User: The target is the flagellar assembly factor FliW from Nitrosomonadales: MKFTLTRFGSEVVDIDPQTVVSFPRGIAPFDKCTQYKLFHEEGKPSVFWLQSLDEADILFSVTDPSLLNLNYDVTLSEEEQALLEAEPGEELLLAVILYKNEMGVQANSRAPIILNINKRLGLQKTLQEIELQVSIKGS
The starting binder is a nanobody: QVQLVESGGGLVQAGGSLRLSCAASGFTVSENIMAWYRQAPGKEREWVAAIMPNSNRTKYADSVKGRFTISRDNAKNTVYLQMNSLKPEDTAVYYCYVMGDGNYWGQGTQVTVSA

Co-folded model of the target and the binder:
């Protein structure tokens, strides 16, 4: 599949379908953008991009939350497990969206992305206060 | 602390206009993705418009393209939604949104469009 990347001077790339992740509910605020390509950023092995294949100018930077000392104790609901097609014992990956403000690079830490890589499915989950207290300030 | 206060909703006849405001505190509107969502009775909340950080780039849901305009005033730390050519199906509670350490919505402002 060919796709034009607007971030890289309109470079046309072939998208390997096995690297496309479907987000049935999108990633806030863009609930209609459901197809994303995961790109690795050269020179920054801990930073990836989720490029929307629905809207070329929509792009999220993401990282492994453990690198930010964010640890989650998350239980998926039955609906969330179904959306991810999660099977017992299957390893799910976590990522967090990065954004910038006046104090530098920050993380969308209360709404991590949960990935089932084997199924190429993703879900952004809004965490409840209890789940955040275990993860964010104590690590 | 993130705080979003919407205002400017009301009752308007079809074909009319309203301008919604979202006064923000606890963050800088120009450095964050800001958006408007709406929720009609009995329906799921849906995004309507977004404005990207550090630019004037905007995106719109198909149902509002050409009728609604999102903008911001960085000096007032405020985001606006100008709604023109309003239709009865635009009737909803409109919520301001920001991406910060979480996903935040305000309490909303009611917009009612009469036939």
How does it sit on the target?

Expert: The structures and outcomes here are computed predictions, plausible but not verified by measurement. Numbering runs sequentially along each chain, not by an antibody scheme.

The binder's Ile33, Ala35, Tyr37, Trp47, Ala50, Met52 and Tyr97 gather around a hydrophobic target loop containing Pro29 and Phe30. In CDR2, Arg57 forms a salt bridge with target Asp57, and Lys59 pairs with target Glu55 and Asp57. CDR3 lies along target Tyr99 and Asn108 to Arg110, while CDR1 reaches target Asn101 and Glu102. Each mutant is compared with the best design so far, the parent sequence.

User: What do T28Y, E31D and M52L do together?

Expert: Predicted affinity increases, and this mutant becomes the parent sequence. Binder positions 28 and 31 both give up hydrogen bonds to target Glu102, and the shorter Asp31 only grazes target Lys100. Leu52 rests against target Asp57, whereas methionine lay on Phe30. Withdrawing a negative charge from beside Glu102 may help, but no replacement is tested alone.

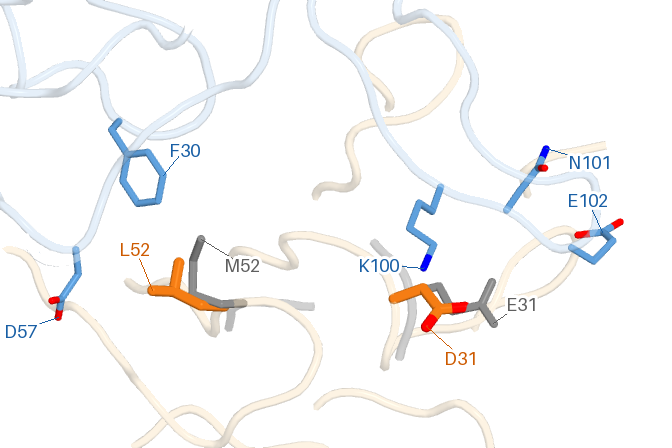
E31D and M52L near target Phe30, Asp57 and Lys100 to Glu102, with old side chains gray, new ones orange and target residues blue. These views use one predicted model apiece and draw its polar contacts as dashes; the text counts only contacts that most of the models share.

User: What about D31W, D101G and G102A?

Expert: Predicted affinity decreases sharply, and the binder cannot be placed reliably. In the parent sequence, Asp101 forms a salt bridge with target Arg110, which glycine cannot do. That loss, or the added bulk at binder positions 31 and 102, could be responsible.

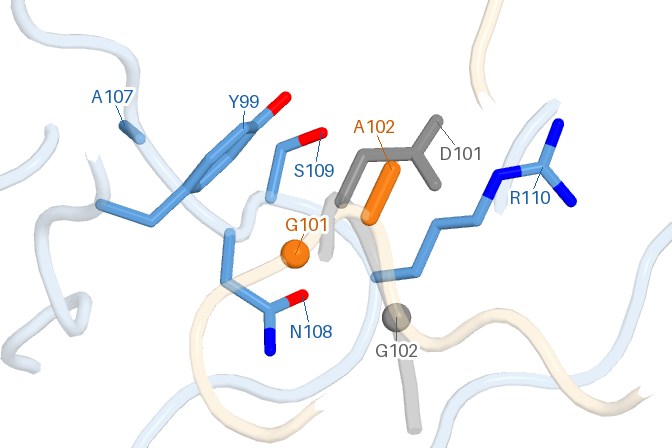
D101G and G102A beside target Tyr99 and Ala107 to Arg110.

User: How does N56D fare?

Expert: Predicted affinity is essentially unchanged, so the parent sequence stays. Neither asparagine nor aspartate at this CDR2 position keeps a lasting contact with the target, which probably explains why the new charge matters so little.

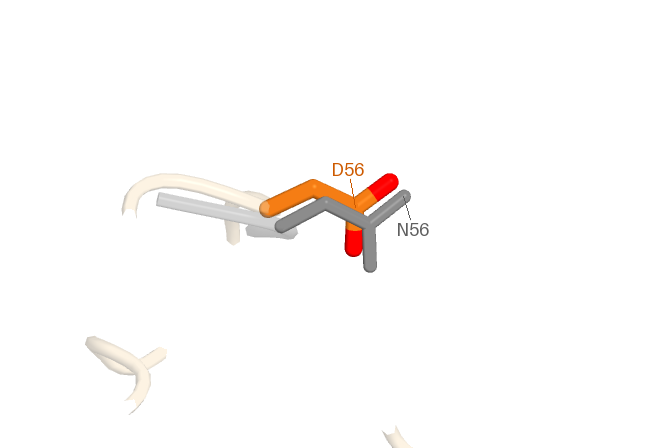
N56D, with no target residue near enough to be drawn.

User: And N32Y with R57K?

Expert: This mutant is far inferior by the score. Binder Tyr32 lies against target Tyr99 and hydrogen-bonds to Asn101, where asparagine made only glancing contact. Binder Lys57, however, keeps arginine's charge without its salt bridge to target Asp57. With contacts both gained and lost, the cause is unclear.

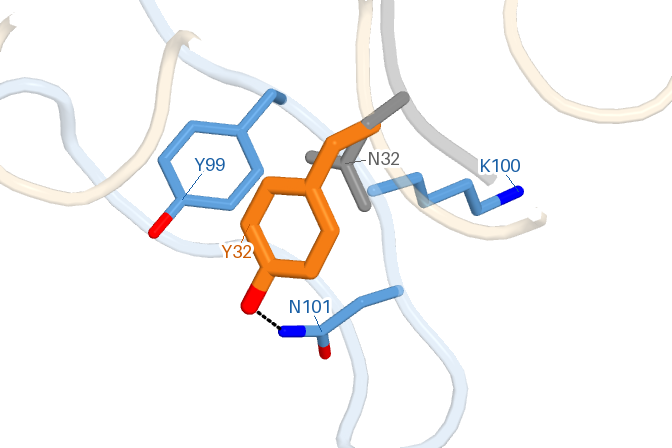
N32Y beside target Tyr99, Lys100 and Asn101.

User: What does L52Y do alone?

Expert: It causes a large decrease in predicted affinity. Leucine sat against target Asp57, while tyrosine just brushes target Phe30 and Ile58. Other binder residues lose contacts too: Ile33 with Phe30, Lys59 with Glu55, and Met99 with Asn108. The larger ring seems to disturb the surrounding fit.

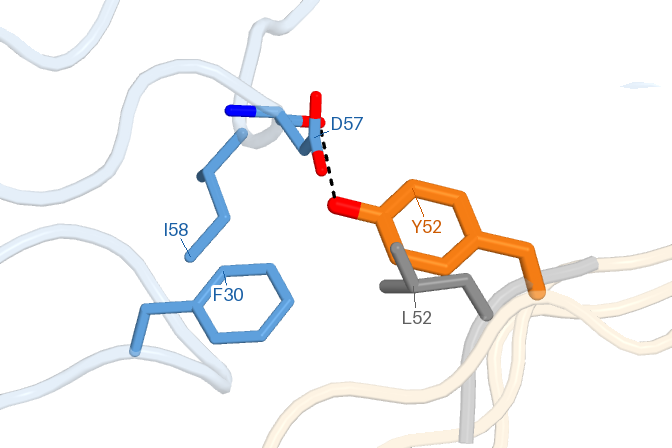
L52Y among target Phe30, Asp57 and Ile58.

User: What happens with N32S, K59E and G100P?

Expert: Predicted affinity decreases steeply, and no dependable pose emerges. K59E puts a negative charge where lysine paired with target Glu55 and Asp57, so repulsion is a likely contributor. Proline may also constrain the CDR3 backbone, though the effects cannot be separated.

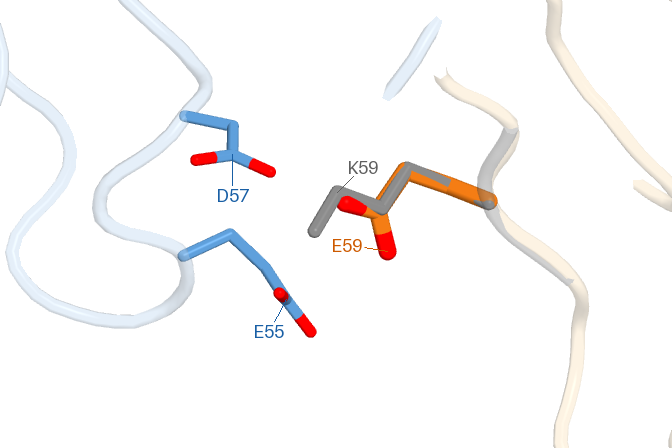
K59E, laid onto the parent sequence's pose, beside target Glu55 and Asp57.

User: How about A35V and R57L?

Expert: By the score, the pair is far inferior. Binder Val35 reaches target Phe30 as well as Pro29, but the binder's Ile33 and Trp47 come off Pro29, and its Tyr97 leaves Ala28. This suggests crowding around the target loop. Leu57 still touches target Asp57, without a salt bridge, and may also contribute.

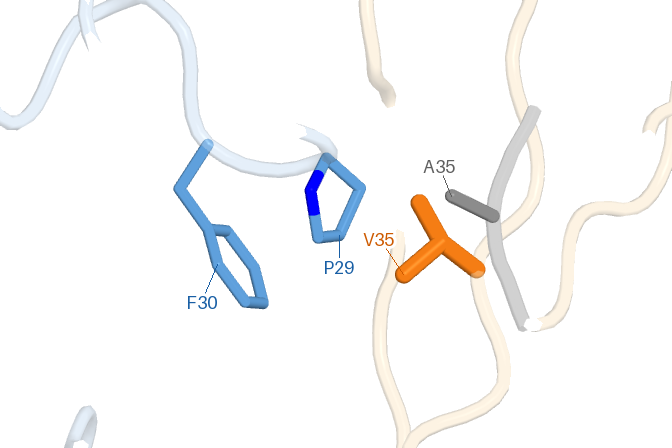
A35V next to target Pro29 and Phe30.

User: What if L52Y comes with R57S?

Expert: Predicted affinity again decreases greatly. Binder Tyr52 now lies against target Phe30, Asp57 and Ile58, and Ser57 offers Asp57 a hydrogen bond in place of the salt bridge. Yet binder Trp47 loses Phe30 and Met99 loses Asn108. In both mutants, tyrosine appears to come at the expense of existing contacts.

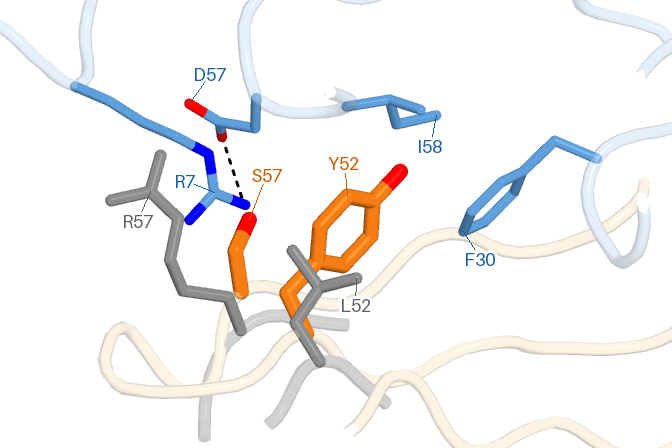
L52Y and R57S with target Arg7, Phe30, Asp57 and Ile58.

User: What comes of G100F, D101M and N103W?

Expert: The mutant is far inferior by the score, and its placement is uncertain. The replacements remove the binder side chains that form a salt bridge with target Arg110 and a hydrogen bond with target Asn108. Bulky hydrophobic groups plausibly suit this polar patch poorly.

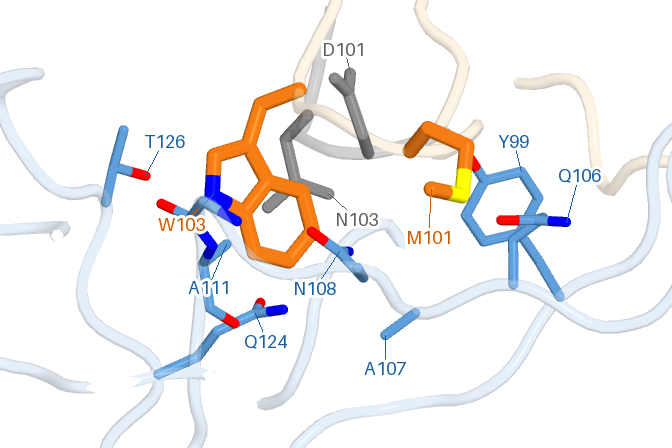
D101M and N103W, laid onto the parent sequence's pose, near target Tyr99, Asn108, Arg110 and Gln124.

User: And Y97M with N103S?

Expert: Predicted affinity decreases markedly, with no trustworthy pose to inspect. In the parent sequence, Tyr97 covers target Ala28 and Pro29, and Asn103 hydrogen-bonds to target Asn108. Methionine lacks the flat ring and serine has less reach, so both contacts may suffer.

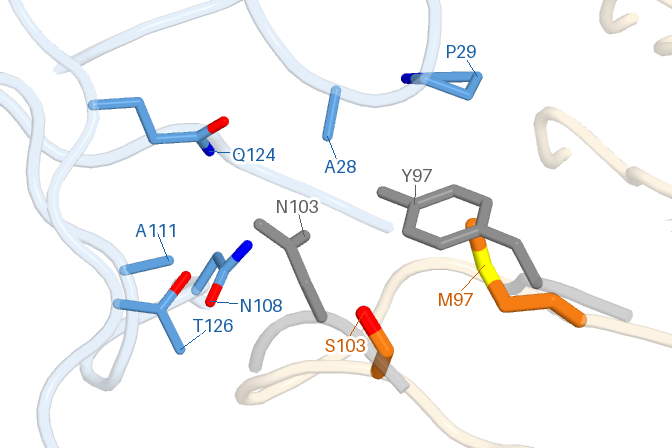
Y97M and N103S near target Ala28, Pro29, Asn108 and Thr126.

User: How do L52M and G100Y compare with the parent sequence?

Expert: They are inferior by the score. Binder Tyr100 gains packing against target Tyr99 and a backbone hydrogen bond to Asn108, both of which glycine only skimmed. The restored Met52 trades leucine's contact with target Asp57 for a faint one with Phe30. These contacts do not clearly explain the decline.

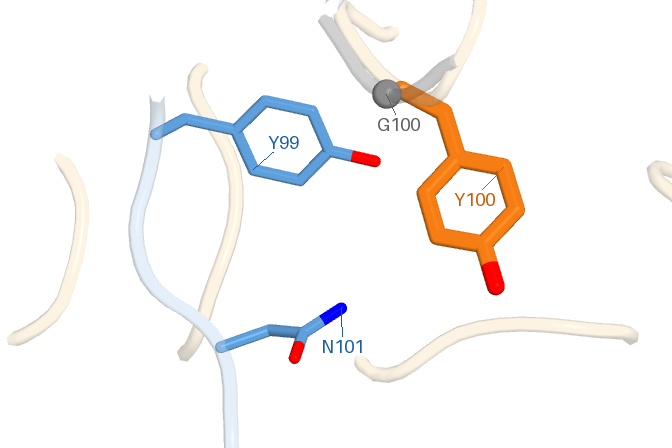
G100Y beside target Tyr99 and Asn101.

User: What about R57Y, G100N and D101E?

Expert: Predicted affinity decreases. CDR3 gains hydrogen bonds along target Tyr99 and Asn108 to Arg110, but binder Glu101 lacks aspartate's salt bridge to Arg110. Binder Tyr57 loses hold of target Asp57, and Ile33 comes away from target Phe30. The new bonds apparently do not make up for the other changes.

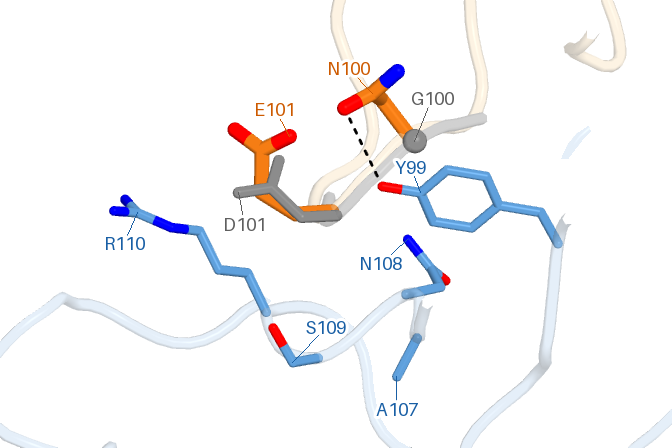
G100N and D101E along target Tyr99 and Ala107 to Arg110.

User: What does N32H do?

Expert: Predicted affinity increases, and His32 joins the parent sequence. It settles against target Tyr99, which asparagine only brushed. The binder's Asp31 also gains contact with target Asn101, and its Lys59 with Ile58, while its Met99 leaves Asn108. A compact ring seems to suit this spot. Tyrosine reached Tyr99 too, but came with R57K, so its own effect is unknown.

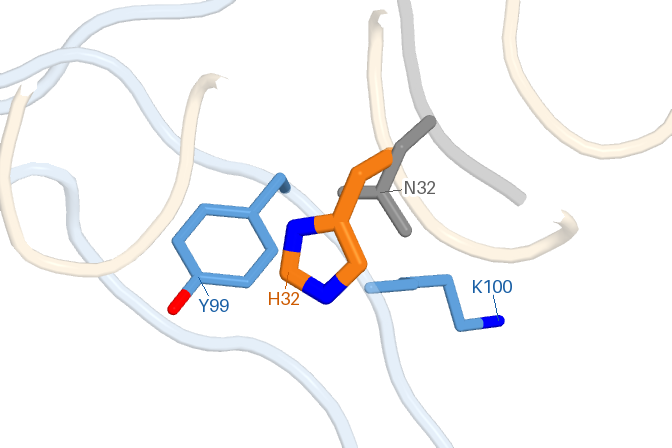
N32H beside target Tyr99 and Lys100.

User: How do Y28T and R57I fare?

Expert: The mutant is superior by the score, and both replacements carry forward. In the His32 parent sequence, Arg57 hardly reaches target Asp57, so there is no salt bridge to give up, and Ile57 fits against that residue. The restored Thr28 drops tyrosine's contact with target Glu102. Closer packing by isoleucine may help, but neither replacement is isolated.

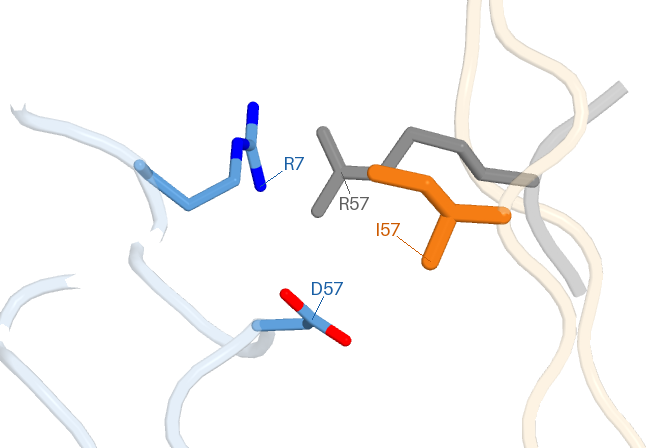
R57I near target Arg7 and Asp57.

User: And A35L with G100I?

Expert: Predicted affinity decreases sharply, and the model finds no convincing arrangement. Binder Ala35 sits against target Pro29, and the Gly100 backbone hydrogen-bonds to target Asn108. Either site may lack room for a large branched side chain.

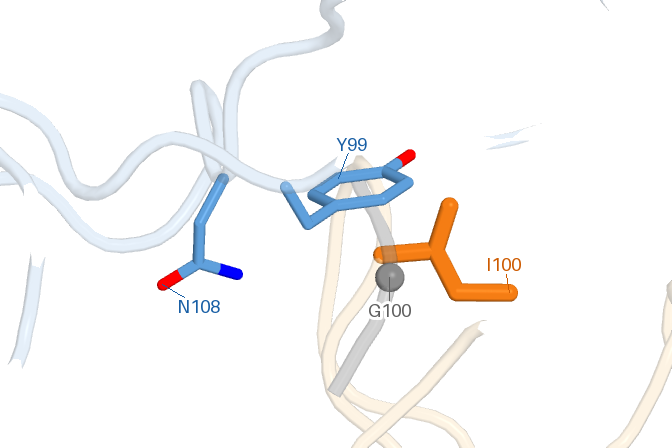
G100I, laid onto the parent sequence's pose, beside target Tyr99 and Asn108.

User: What is the effect of Y97R?

Expert: It is inferior by the score. Tyrosine lay across target Ala28 and Pro29, whereas arginine only grazes Ala28 and Thr126. Some contacts form elsewhere, but binder Met99 leaves target Ile97 and Tyr99. A ring probably matches this nonpolar patch better than a flexible, charged chain.

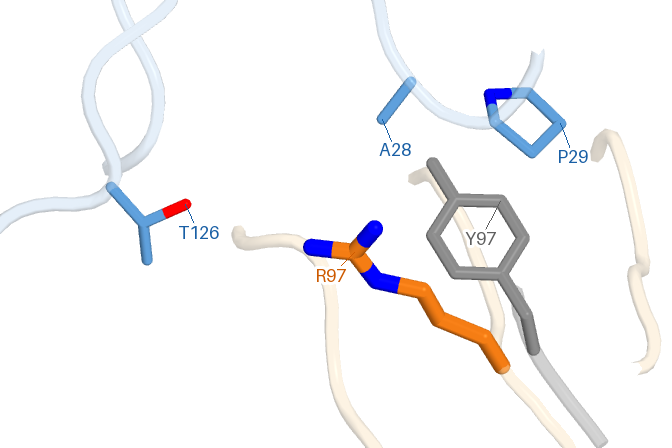
Y97R near target Ala28, Pro29 and Thr126.

User: What about Y97F, N103T and Y104R?

Expert: There is a large decrease in predicted affinity. Binder Phe97 keeps the contacts with target Ala28 and Pro29, but Thr103 loses the hydrogen bond to target Asn108, and Arg104 loses tyrosine's light touch on target Arg110. That hints at positions 103 and 104, without ruling out a role for the hydroxyl of Tyr97. The parent sequence stays.

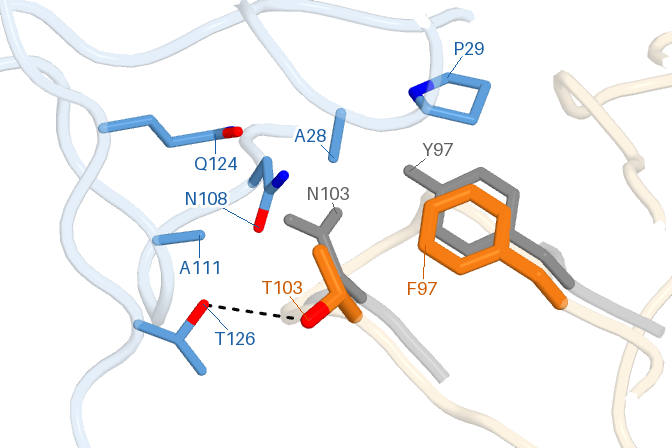
Y97F and N103T near target Ala28, Pro29, Asn108 and Thr126.

User: Which design is best overall?

Expert: It carries E31D, N32H, M52L and R57I, with position 28 back to threonine: QVQLVESGGGLVQAGGSLRLSCAASGFTVSDHIMAWYRQAPGKEREWVAAILPNSNITKYADSVKGRFTISRDNAKNTVYLQMNSLKPEDTAVYYCYVMGDGNYWGQGTQVTVSA
It is far superior to the starting design by the score, and its interface is predicted with confidence.

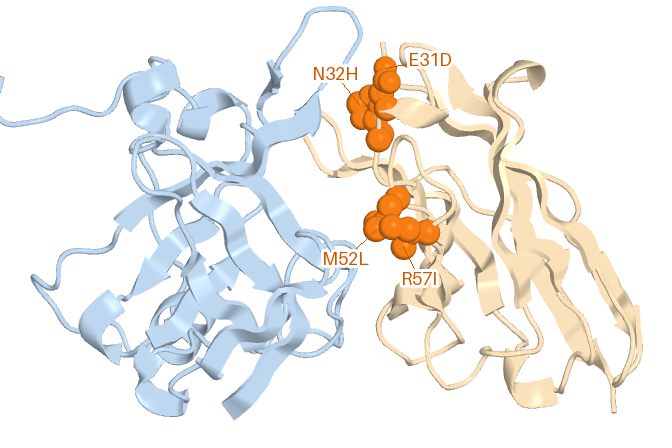
The whole final complex, with the target pale blue, the binder pale orange and side chains that differ from the start as orange spheres.

User: What does this target want from a binder?

Expert: The predictions favor a snug hydrophobic cradle for target Pro29 and Phe30, built from binder Ile33, small alanines at 35 and 50, and aromatic Tyr37, Trp47 and Tyr97. They also favor a positive Lys59 facing target Glu55 and Asp57, and a compact His32 ring against target Tyr99. The binder's short Asp31 and aliphatic Leu52 and Ile57 belong to the best design, though each arrived alongside other replacements.

In CDR3, the favored pattern is Met99 against target Ile97 and Tyr99, followed by Gly100, Asp101 and Gly102, whose backbone hydrogen-bonds to target Tyr99 and Asn108 to Arg110. Binder Asn103 adds a hydrogen bond to Asn108.

The clearest things to avoid in the binder are tyrosine at 52 and arginine at 97, since each alone decreases predicted affinity. Combined replacements also argue, less directly, against enlarging Ala35, reversing the charge at 59, or replacing residues 100 to 103. A new contact seems worth little when it unsettles those around it.